Mutating a minibinder against an acyl dehydratase

The target is an acyl dehydratase from Kiloniellaceae, or possibly one domain of it. The binding site consists mostly of loops, with a few residues from strands.

Target sequence: MHSKYLDEFEAGQAYTTAKASLSEGQILDFAMMYDPQHMHIDHQAAETGPFGGVIASGFQTLSLSFRLFYDLGLIRQTNIIGVGMDELRWTAPVYPKDALQVMARVTEVRPSASKPDRGTLKWYLETINHKGDMVMHVDLIMILRRDPSQA

Starting minibinder, 90 residues: MDKELIKKIYDFLEKNPSSREKYRELHRRVALEKETDYRKIAEEVVKIFSKDGLNVSVDDIEKLVKEYHDAMGYGDVQLISISQLEHLAS

Predicted starting complex, target first:
Amino acid sequence: MHSKYLDEFEAGQAYTTAKASLSEGQILDFAMMYDPQHMHIDHQAAETGPFGGVIASGFQTLSLSFRLFYDLGLIRQTNIIGVGMDELRWTAPVYPKDALQVMARVTEVRPSASKPDRGTLKWYLETINHKGDMVMHVDLIMILRRDPSQA
Amino acid sequence: MDKELIKKIYDFLEKNPSSREKYRELHRRVALEKETDYRKIAEEVVKIFSKDGLNVSVDDIEKLVKEYHDAMGYGDVQLISISQLEHLAS
Repeated sequence: MHSKYLDEFEAGQAYTTAKASLSEGQILDFAMMYDPQHMHIDHQAAETGPFGGVIASGFQTLSLSFRLFYDLGLIRQTNIIGVGMDELRWTAPVYPKDALQVMARVTEVRPSASKPDRGTLKWYLETINHKGDMVMHVDLIMILRRDPSQA
Repeated sequence: MDKELIKKIYDFLEKNPSSREKYRELHRRVALEKETDYRKIAEEVVKIFSKDGLNVSVDDIEKLVKEYHDAMGYGDVQLISISQLEHLAS
């Protein structure tokens, strides 16, 4: 797909990303750098814990989910800036080699009242694994450029 | 946690695509609605299972749901995912 101006989106449009997996090494490396909780970094503790093995940090799942979304190519040249996220929840563990995919849906398109060259684009993102489990969801808010021929 | 029951549930879901899809939808709904009533969740699970011939008691499933929540210690989601069932069944 190619980058779209704000004006090319409308609520209800939906997209599905490619799939990707994390290796155990990638999970441990992320945990060592950013999230050293025992279920992410300590094989012995994780194996005897409620997950039965090491699982990915939720922050890593969020980061991969954004990477998959970004690789759709819809906003590469038109995104001005991310505003934030709302309603982030991690809803199932992510294991090494799980294939993750994002389902993204436009939830709001709002031209700026004060700046005619831009506006707000909101998304609902849901990340699923190869068993169909939802592993996280998040509302993503960004500012996009409008088509200069229509501003 | 009752490993034999977990394995029975996982094997059933792998063999029954219609029940697996309904279970996936239930897990998603439990997560999105932040459902906390273990009995209600268990009744819905048993209804899904009985349609394709797995007969388990509501009491057994309610106990499993409660033990899953207690073993996680911090989750908002009271129903175990299919992937976690797979991992715990092995």

In the starting model, binder helix 2 lies against target T91, E126 and M134. Helix 5 meets target P93, Y95, K131 and D133, and helix 1 also reaches that lysine. Every structure and outcome here is computed, with nothing measured in a laboratory. Each mutant is made from, and compared with, the parent sequence, meaning the best binder so far.

Mutant 1. What happens when helix 5 receives I82D+H87Y? Result: The mutant underperforms in silico. Binder I82 rests against target K131 and forms a backbone hydrogen bond with target D133. Aspartate keeps the bond but gives up the packing and brings two negative charges together, a plausible penalty. Tyrosine at 87 touches target Y95 as histidine does, while binder Y10 and E14 both lose hold of target K131.

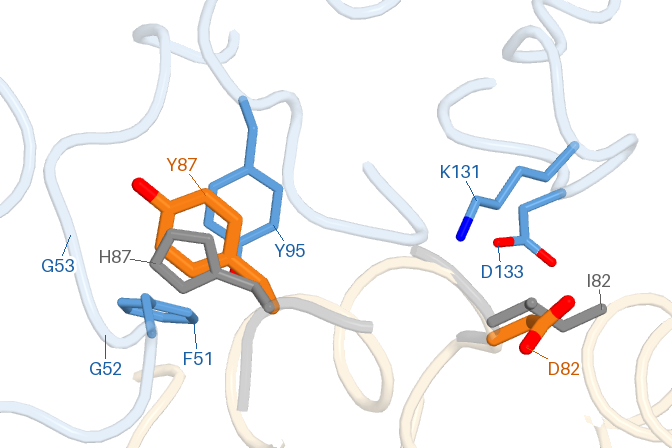
I82D+H87Y near target Y95, K131 and D133, with old side chains in gray, new ones in orange and target residues in blue. Dashes in these pictures mark polar contacts in a single prediction; the text goes by what most predictions agree on, which may be fewer bonds.

Mutant 2. How does Y10L+Q84M, in helices 1 and 5, compare? Result: It brings a large predicted loss. Leucine cannot replace the hydrogen bond from binder Y10 to target K131. Binder Q84 bonds to the backbone of target P50 and lies against target P93, whereas methionine only grazes target T91 as the binder shifts. Losing either polar anchor could contribute.

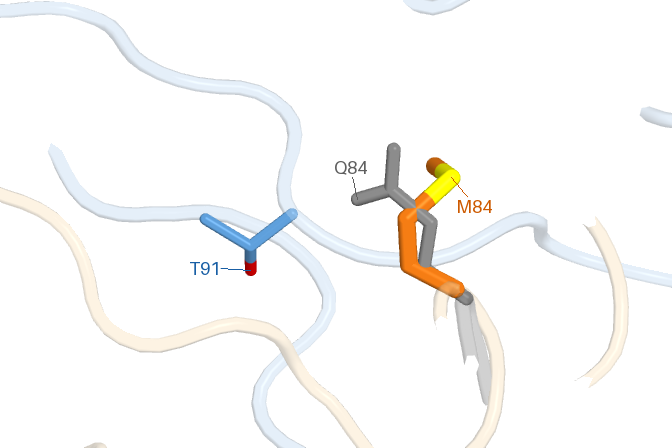
Q84M beside target T91, with the earlier binder superimposed on the new pose.

Mutant 3. What about Q84Y+H87M, both in helix 5? Result: The pair is predicted to impair binding. The tyrosine bonds to the backbone of target W90 instead of P50 and lies along target T91, A92 and P93. Residue 87 leaves target Y95 for P50 and F51. The binder settles differently, and its new contacts apparently fail to repay those lost, including the links from helix 1 to target K131.

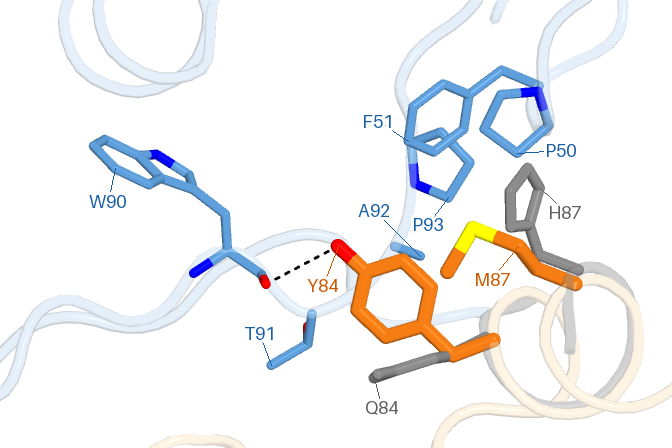
Q84Y+H87M among target P50, F51, W90 and P93, with the earlier binder superimposed on the new pose.

Mutant 4. Where does E14G+Q84I lead? Result: It is far inferior by the score. The binder cannot be placed reliably, so there are no new contacts to interpret. Glycine removes the carboxylate that pairs with target K131 and may loosen helix 1, while isoleucine lacks the amide that glutamine offers to target P50.

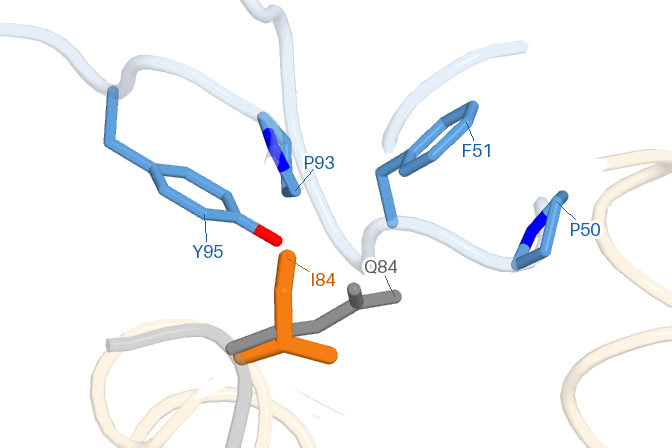
Q84I, overlaid on the parent's pose, near target P50, F51, P93 and Y95.

Mutant 5. What does R24N+I82L do in helices 2 and 5? Result: It outperforms the parent sequence in silico and takes its place. Asparagine keeps arginine's contact with target G132 and adds a hydrogen bond to target D133. Leucine preserves both the packing against target K131 and the backbone bond to target D133, and binder E86 now also leans on that lysine. A short polar residue may suit this loop, though neither mutation is tested alone.

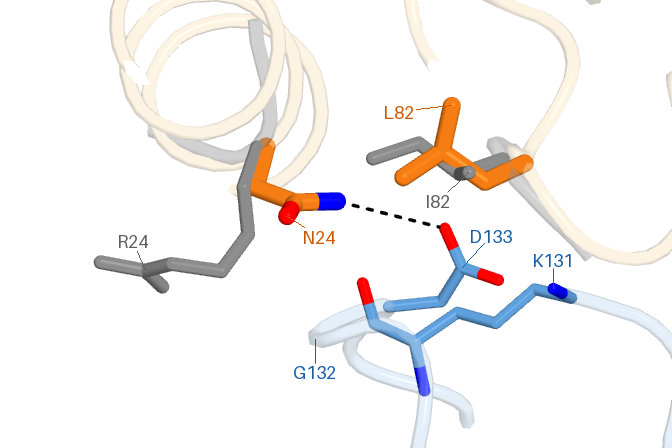
R24N+I82L beside target K131, G132 and D133.

Mutant 6. How does the binder respond to L32R+Q84M? Result: The predicted loss is large. In helix 2, arginine gains a salt bridge with target E126 and still touches target M134, but gives up leucine's contact with target H137. Methionine meets target F51 and P93 without bonding to P50. Binder Y10, E14 and N24 also lose their polar links to target K131 and D133, which may outweigh the new charge pair.

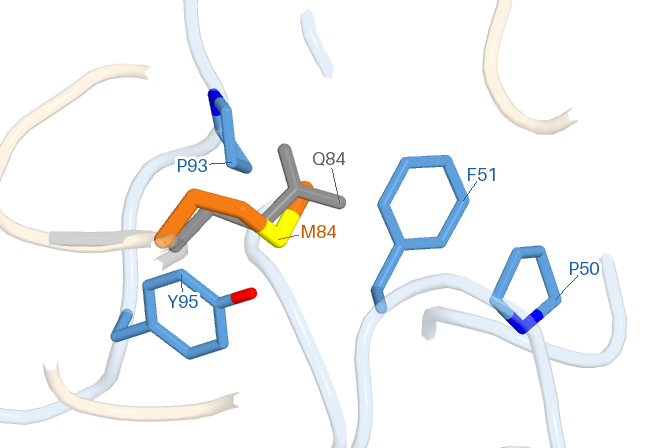
Q84M with target P50, F51, P93 and Y95.

Mutant 7. And if the methionine has another partner, as in H27G+Q84M? Result: The mutant is about level by the score, and the parent sequence stays. Glycine drops the hydrogen bond from helix 2 to the backbone of target T91, while methionine nestles against target F51, P93 and Y95. That nonpolar packing may offset the missing bonds. Q84M is tolerated in this company, so the earlier losses cannot simply be assigned to it.

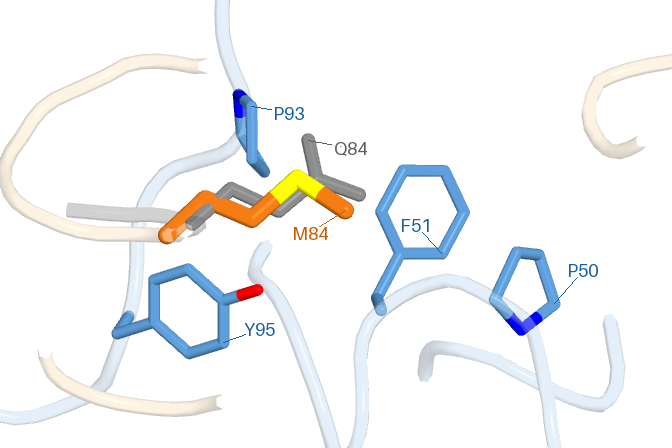
Q84M amid target P50, F51, P93 and Y95.

Mutant 8. What follows from L32M+D76E? Result: Predicted binding is essentially unchanged, and neither mutation is kept. Methionine covers target M134 and H137 as leucine does and also reaches target Y124. In the binder loop, glutamate maintains aspartate's salt bridge with target R89. Each position retains its chemical character, which probably explains the tie.

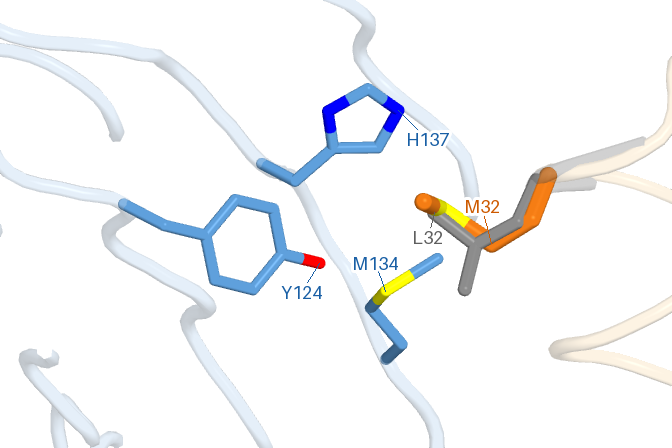
L32M next to target Y124, M134 and H137.

Mutant 9. What is the effect of Y74F+S81Q, both at loop positions? Result: The mutant underperforms badly in silico. Phenylalanine loses tyrosine's faint contact with target W90. Glutamine keeps serine's contact with target D133, adds a hydrogen bond to it and reaches target A92. Elsewhere, however, binder N24 loses its bond to target D133 and binder L32 leaves target M134. Fitting a longer side chain at 81 may disturb the surrounding interface.

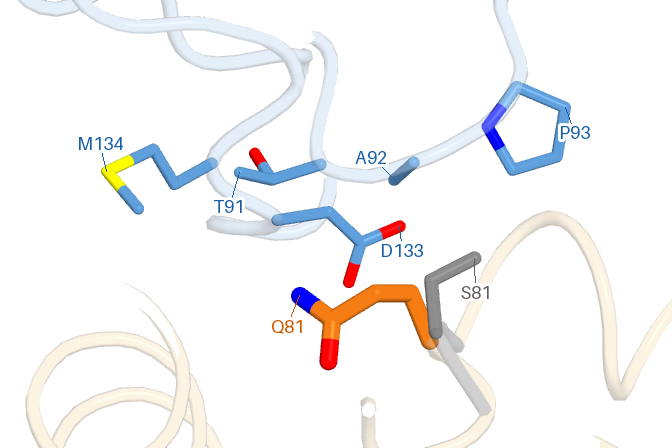
S81Q near target A92, P93, D133 and M134.

Mutant 10. How does E14K+K34T fare? Result: It is inferior by the score. The charge reversal in helix 1 removes a salt bridge with target K131. In the loop, threonine relieves the closeness of binder K34 to the likewise positive target R89, but sacrifices a salt bridge with target E87. Neither new residue makes a lasting contact, so the lost charge pairs are a likely cause.

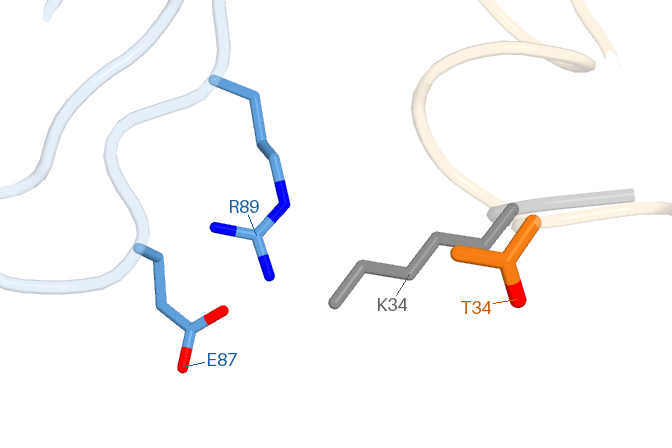
K34T with target E87 and R89.

Mutant 11. What do the leucines of S81L+H87L bring? Result: They are predicted to impair binding severely. In the parent sequence, the small binder S81 sits against target D133, and binder H87 against target Y95. The mutant has no dependable placement, so crowding at 81, although consistent with mutant 9, remains a guess.

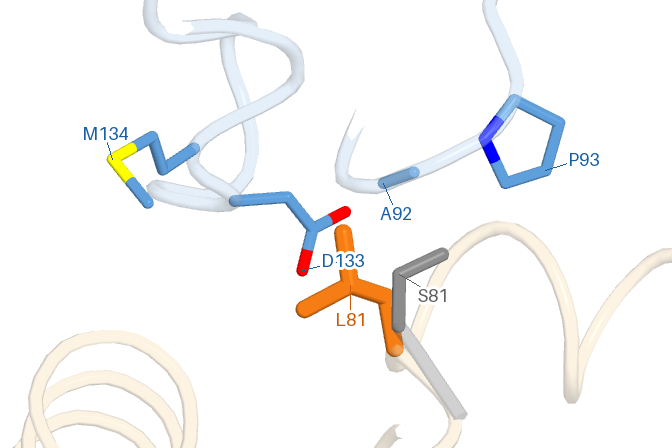
S81L, overlaid on the parent's pose, near target A92, P93, D133 and M134.

Mutant 12. What comes of M72S+Y74K, in helix 4 and the following loop? Result: This is a predicted gain, and both mutations enter the parent sequence. Serine still touches target F51. Where tyrosine only brushes target W90, lysine forms a hydrogen bond with its backbone, perhaps because a flexible amine reaches the carbonyl more easily. Binder Y68 also gains contact with target P50 and F51, although binder Y10 loses its bond to target K131. The credit belongs to the pair.

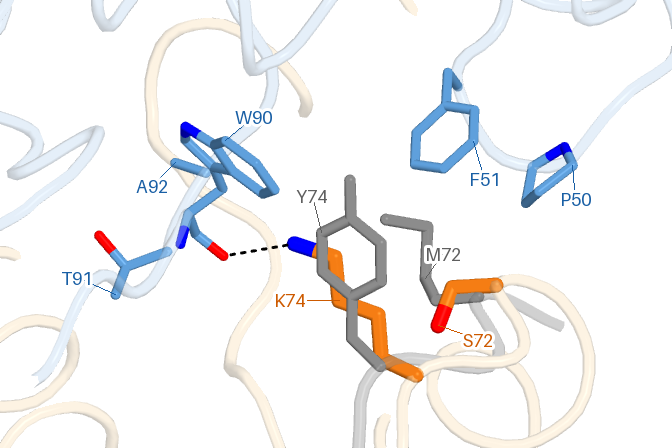
M72S+Y74K near target P50, F51, W90 and T91.

Mutant 13. What if D76S+S81E moves a negative charge along the binder loop? Result: A large predicted loss follows. No trustworthy complex emerges, so only the parent's contacts offer clues. Serine cannot supply the salt bridge from binder D76 to target R89, and glutamate at 81 would put both bulk and a like charge beside target D133.

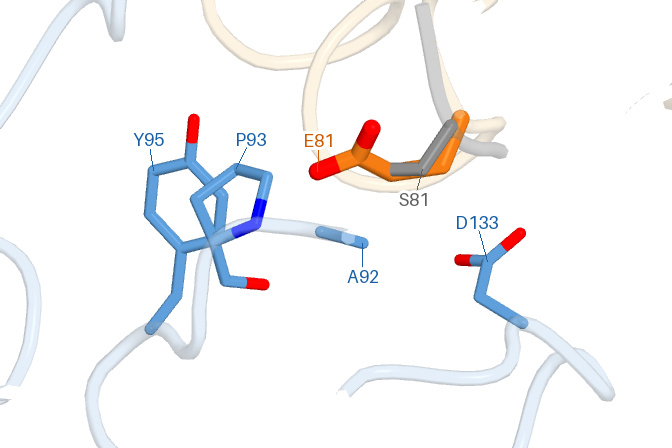
S81E, overlaid on the parent's pose, near target A92, P93, Y95 and D133.

Mutant 14. How does helix 5 take L82I+Q84T? Result: The mutant is superior by the score and becomes the parent sequence. Position 82 returns to isoleucine with the same contacts. Threonine gives up glutamine's contacts with target P50 and P93, but stays against target Y95 and adds a hydrogen bond to it. Binder S83 also packs against that ring, and binder Y10 and N24 gain bonds to target K131. A compact hydroxyl side chain may suit the tyrosine, though its effect is not isolated.

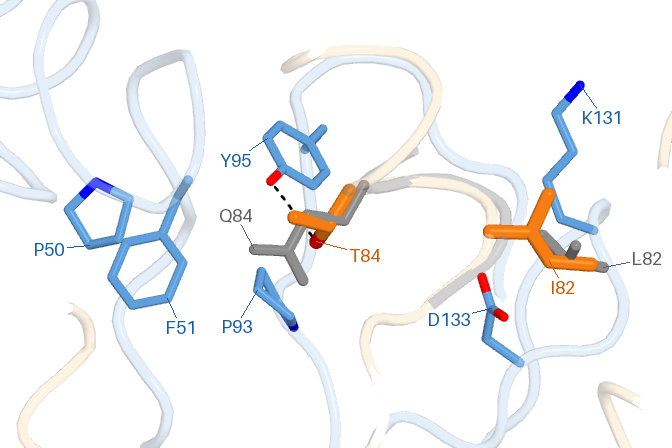
L82I+Q84T with target P50, P93, Y95, K131 and D133.

Mutant 15. What does K34D+E86Y change? Result: It falls far below the parent sequence in silico. Aspartate might be expected to pair with target R89, yet it finds no stable partner. In helix 5, tyrosine removes the salt bridge from binder E86 to target K131 and offers nothing in return. Binder A71 and Q78 also lose their contacts with target P50, W90 and T91, so the cost may be spread across the site.

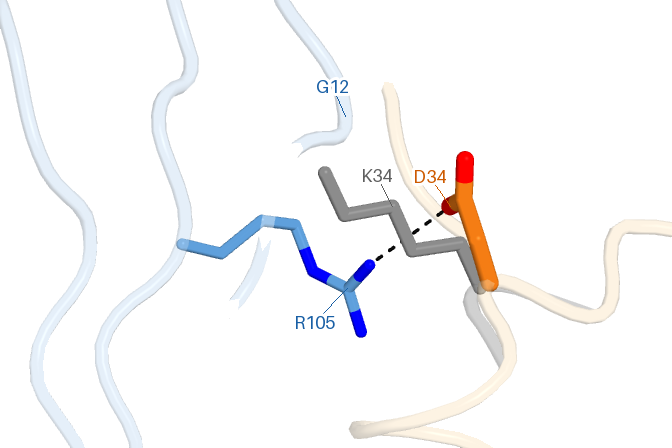
K34D with target G12 and R105, the earlier binder superimposed on the new pose.

Mutant 16. Where does H27N+L32V, in helix 2, leave the design? Result: It roughly ties in silico and is not carried forward. Asparagine loses histidine's bond to the backbone of target T91, and the shorter valine only skims target Y124, M134 and H137. Together with mutants 7 and 8, this suggests some latitude at both positions.

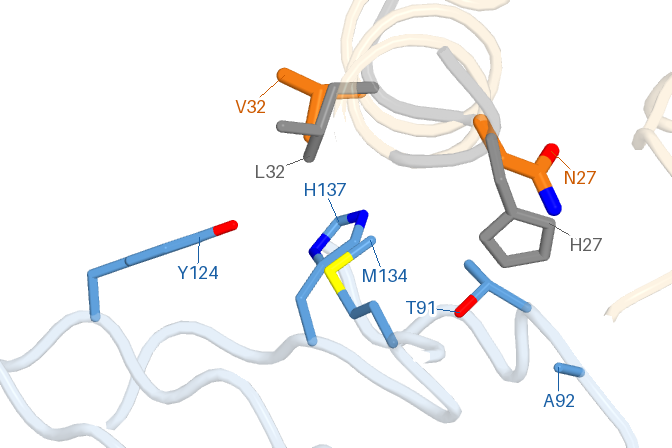
H27N+L32V near target T91, Y124, M134 and H137.

The best design is mutant 14, which carries R24N+M72S+Y74K+Q84T relative to the start. It far outperforms the starting binder in silico, and its interface is modelled with confidence.

Final sequence: MDKELIKKIYDFLEKNPSSREKYNELHRRVALEKETDYRKIAEEVVKIFSKDGLNVSVDDIEKLVKEYHDASGKGDVQLISISTLEHLAS

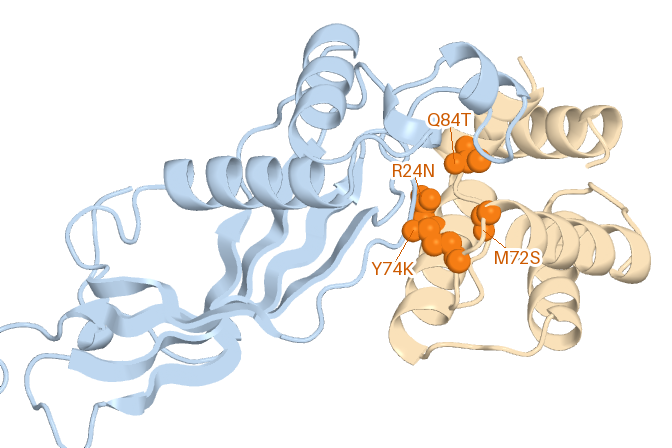
The whole final complex, with the target in pale blue, the binder in pale orange and side chains that differ from the start as orange spheres.

What, then, does this target want? Because the mutations come in pairs, the preferences at single positions are inferences. The predictions favor surrounding target K131 with a hydrogen-bonding tyrosine at binder position 10, acids at 14 and 86, and isoleucine or leucine at 82. Along target G132 and D133, they favor asparagine at binder position 24, a small serine at 81 and backbone hydrogen bonds from 82 and 83.

Across the rest of the site, they favor binder T84 and H87 against target Y95, an acid at binder position 76 facing target R89, and the binder pair S72 and K74 at target F51 and W90. Binder position 32 accepts several nonpolar side chains, and the hydrogen bond from 27 appears dispensable. The predictions disfavor larger residues at 81, negative charge beside target D133, and removing the partners of target K131. A new contact seems worth having only when the rest of the interface largely survives it.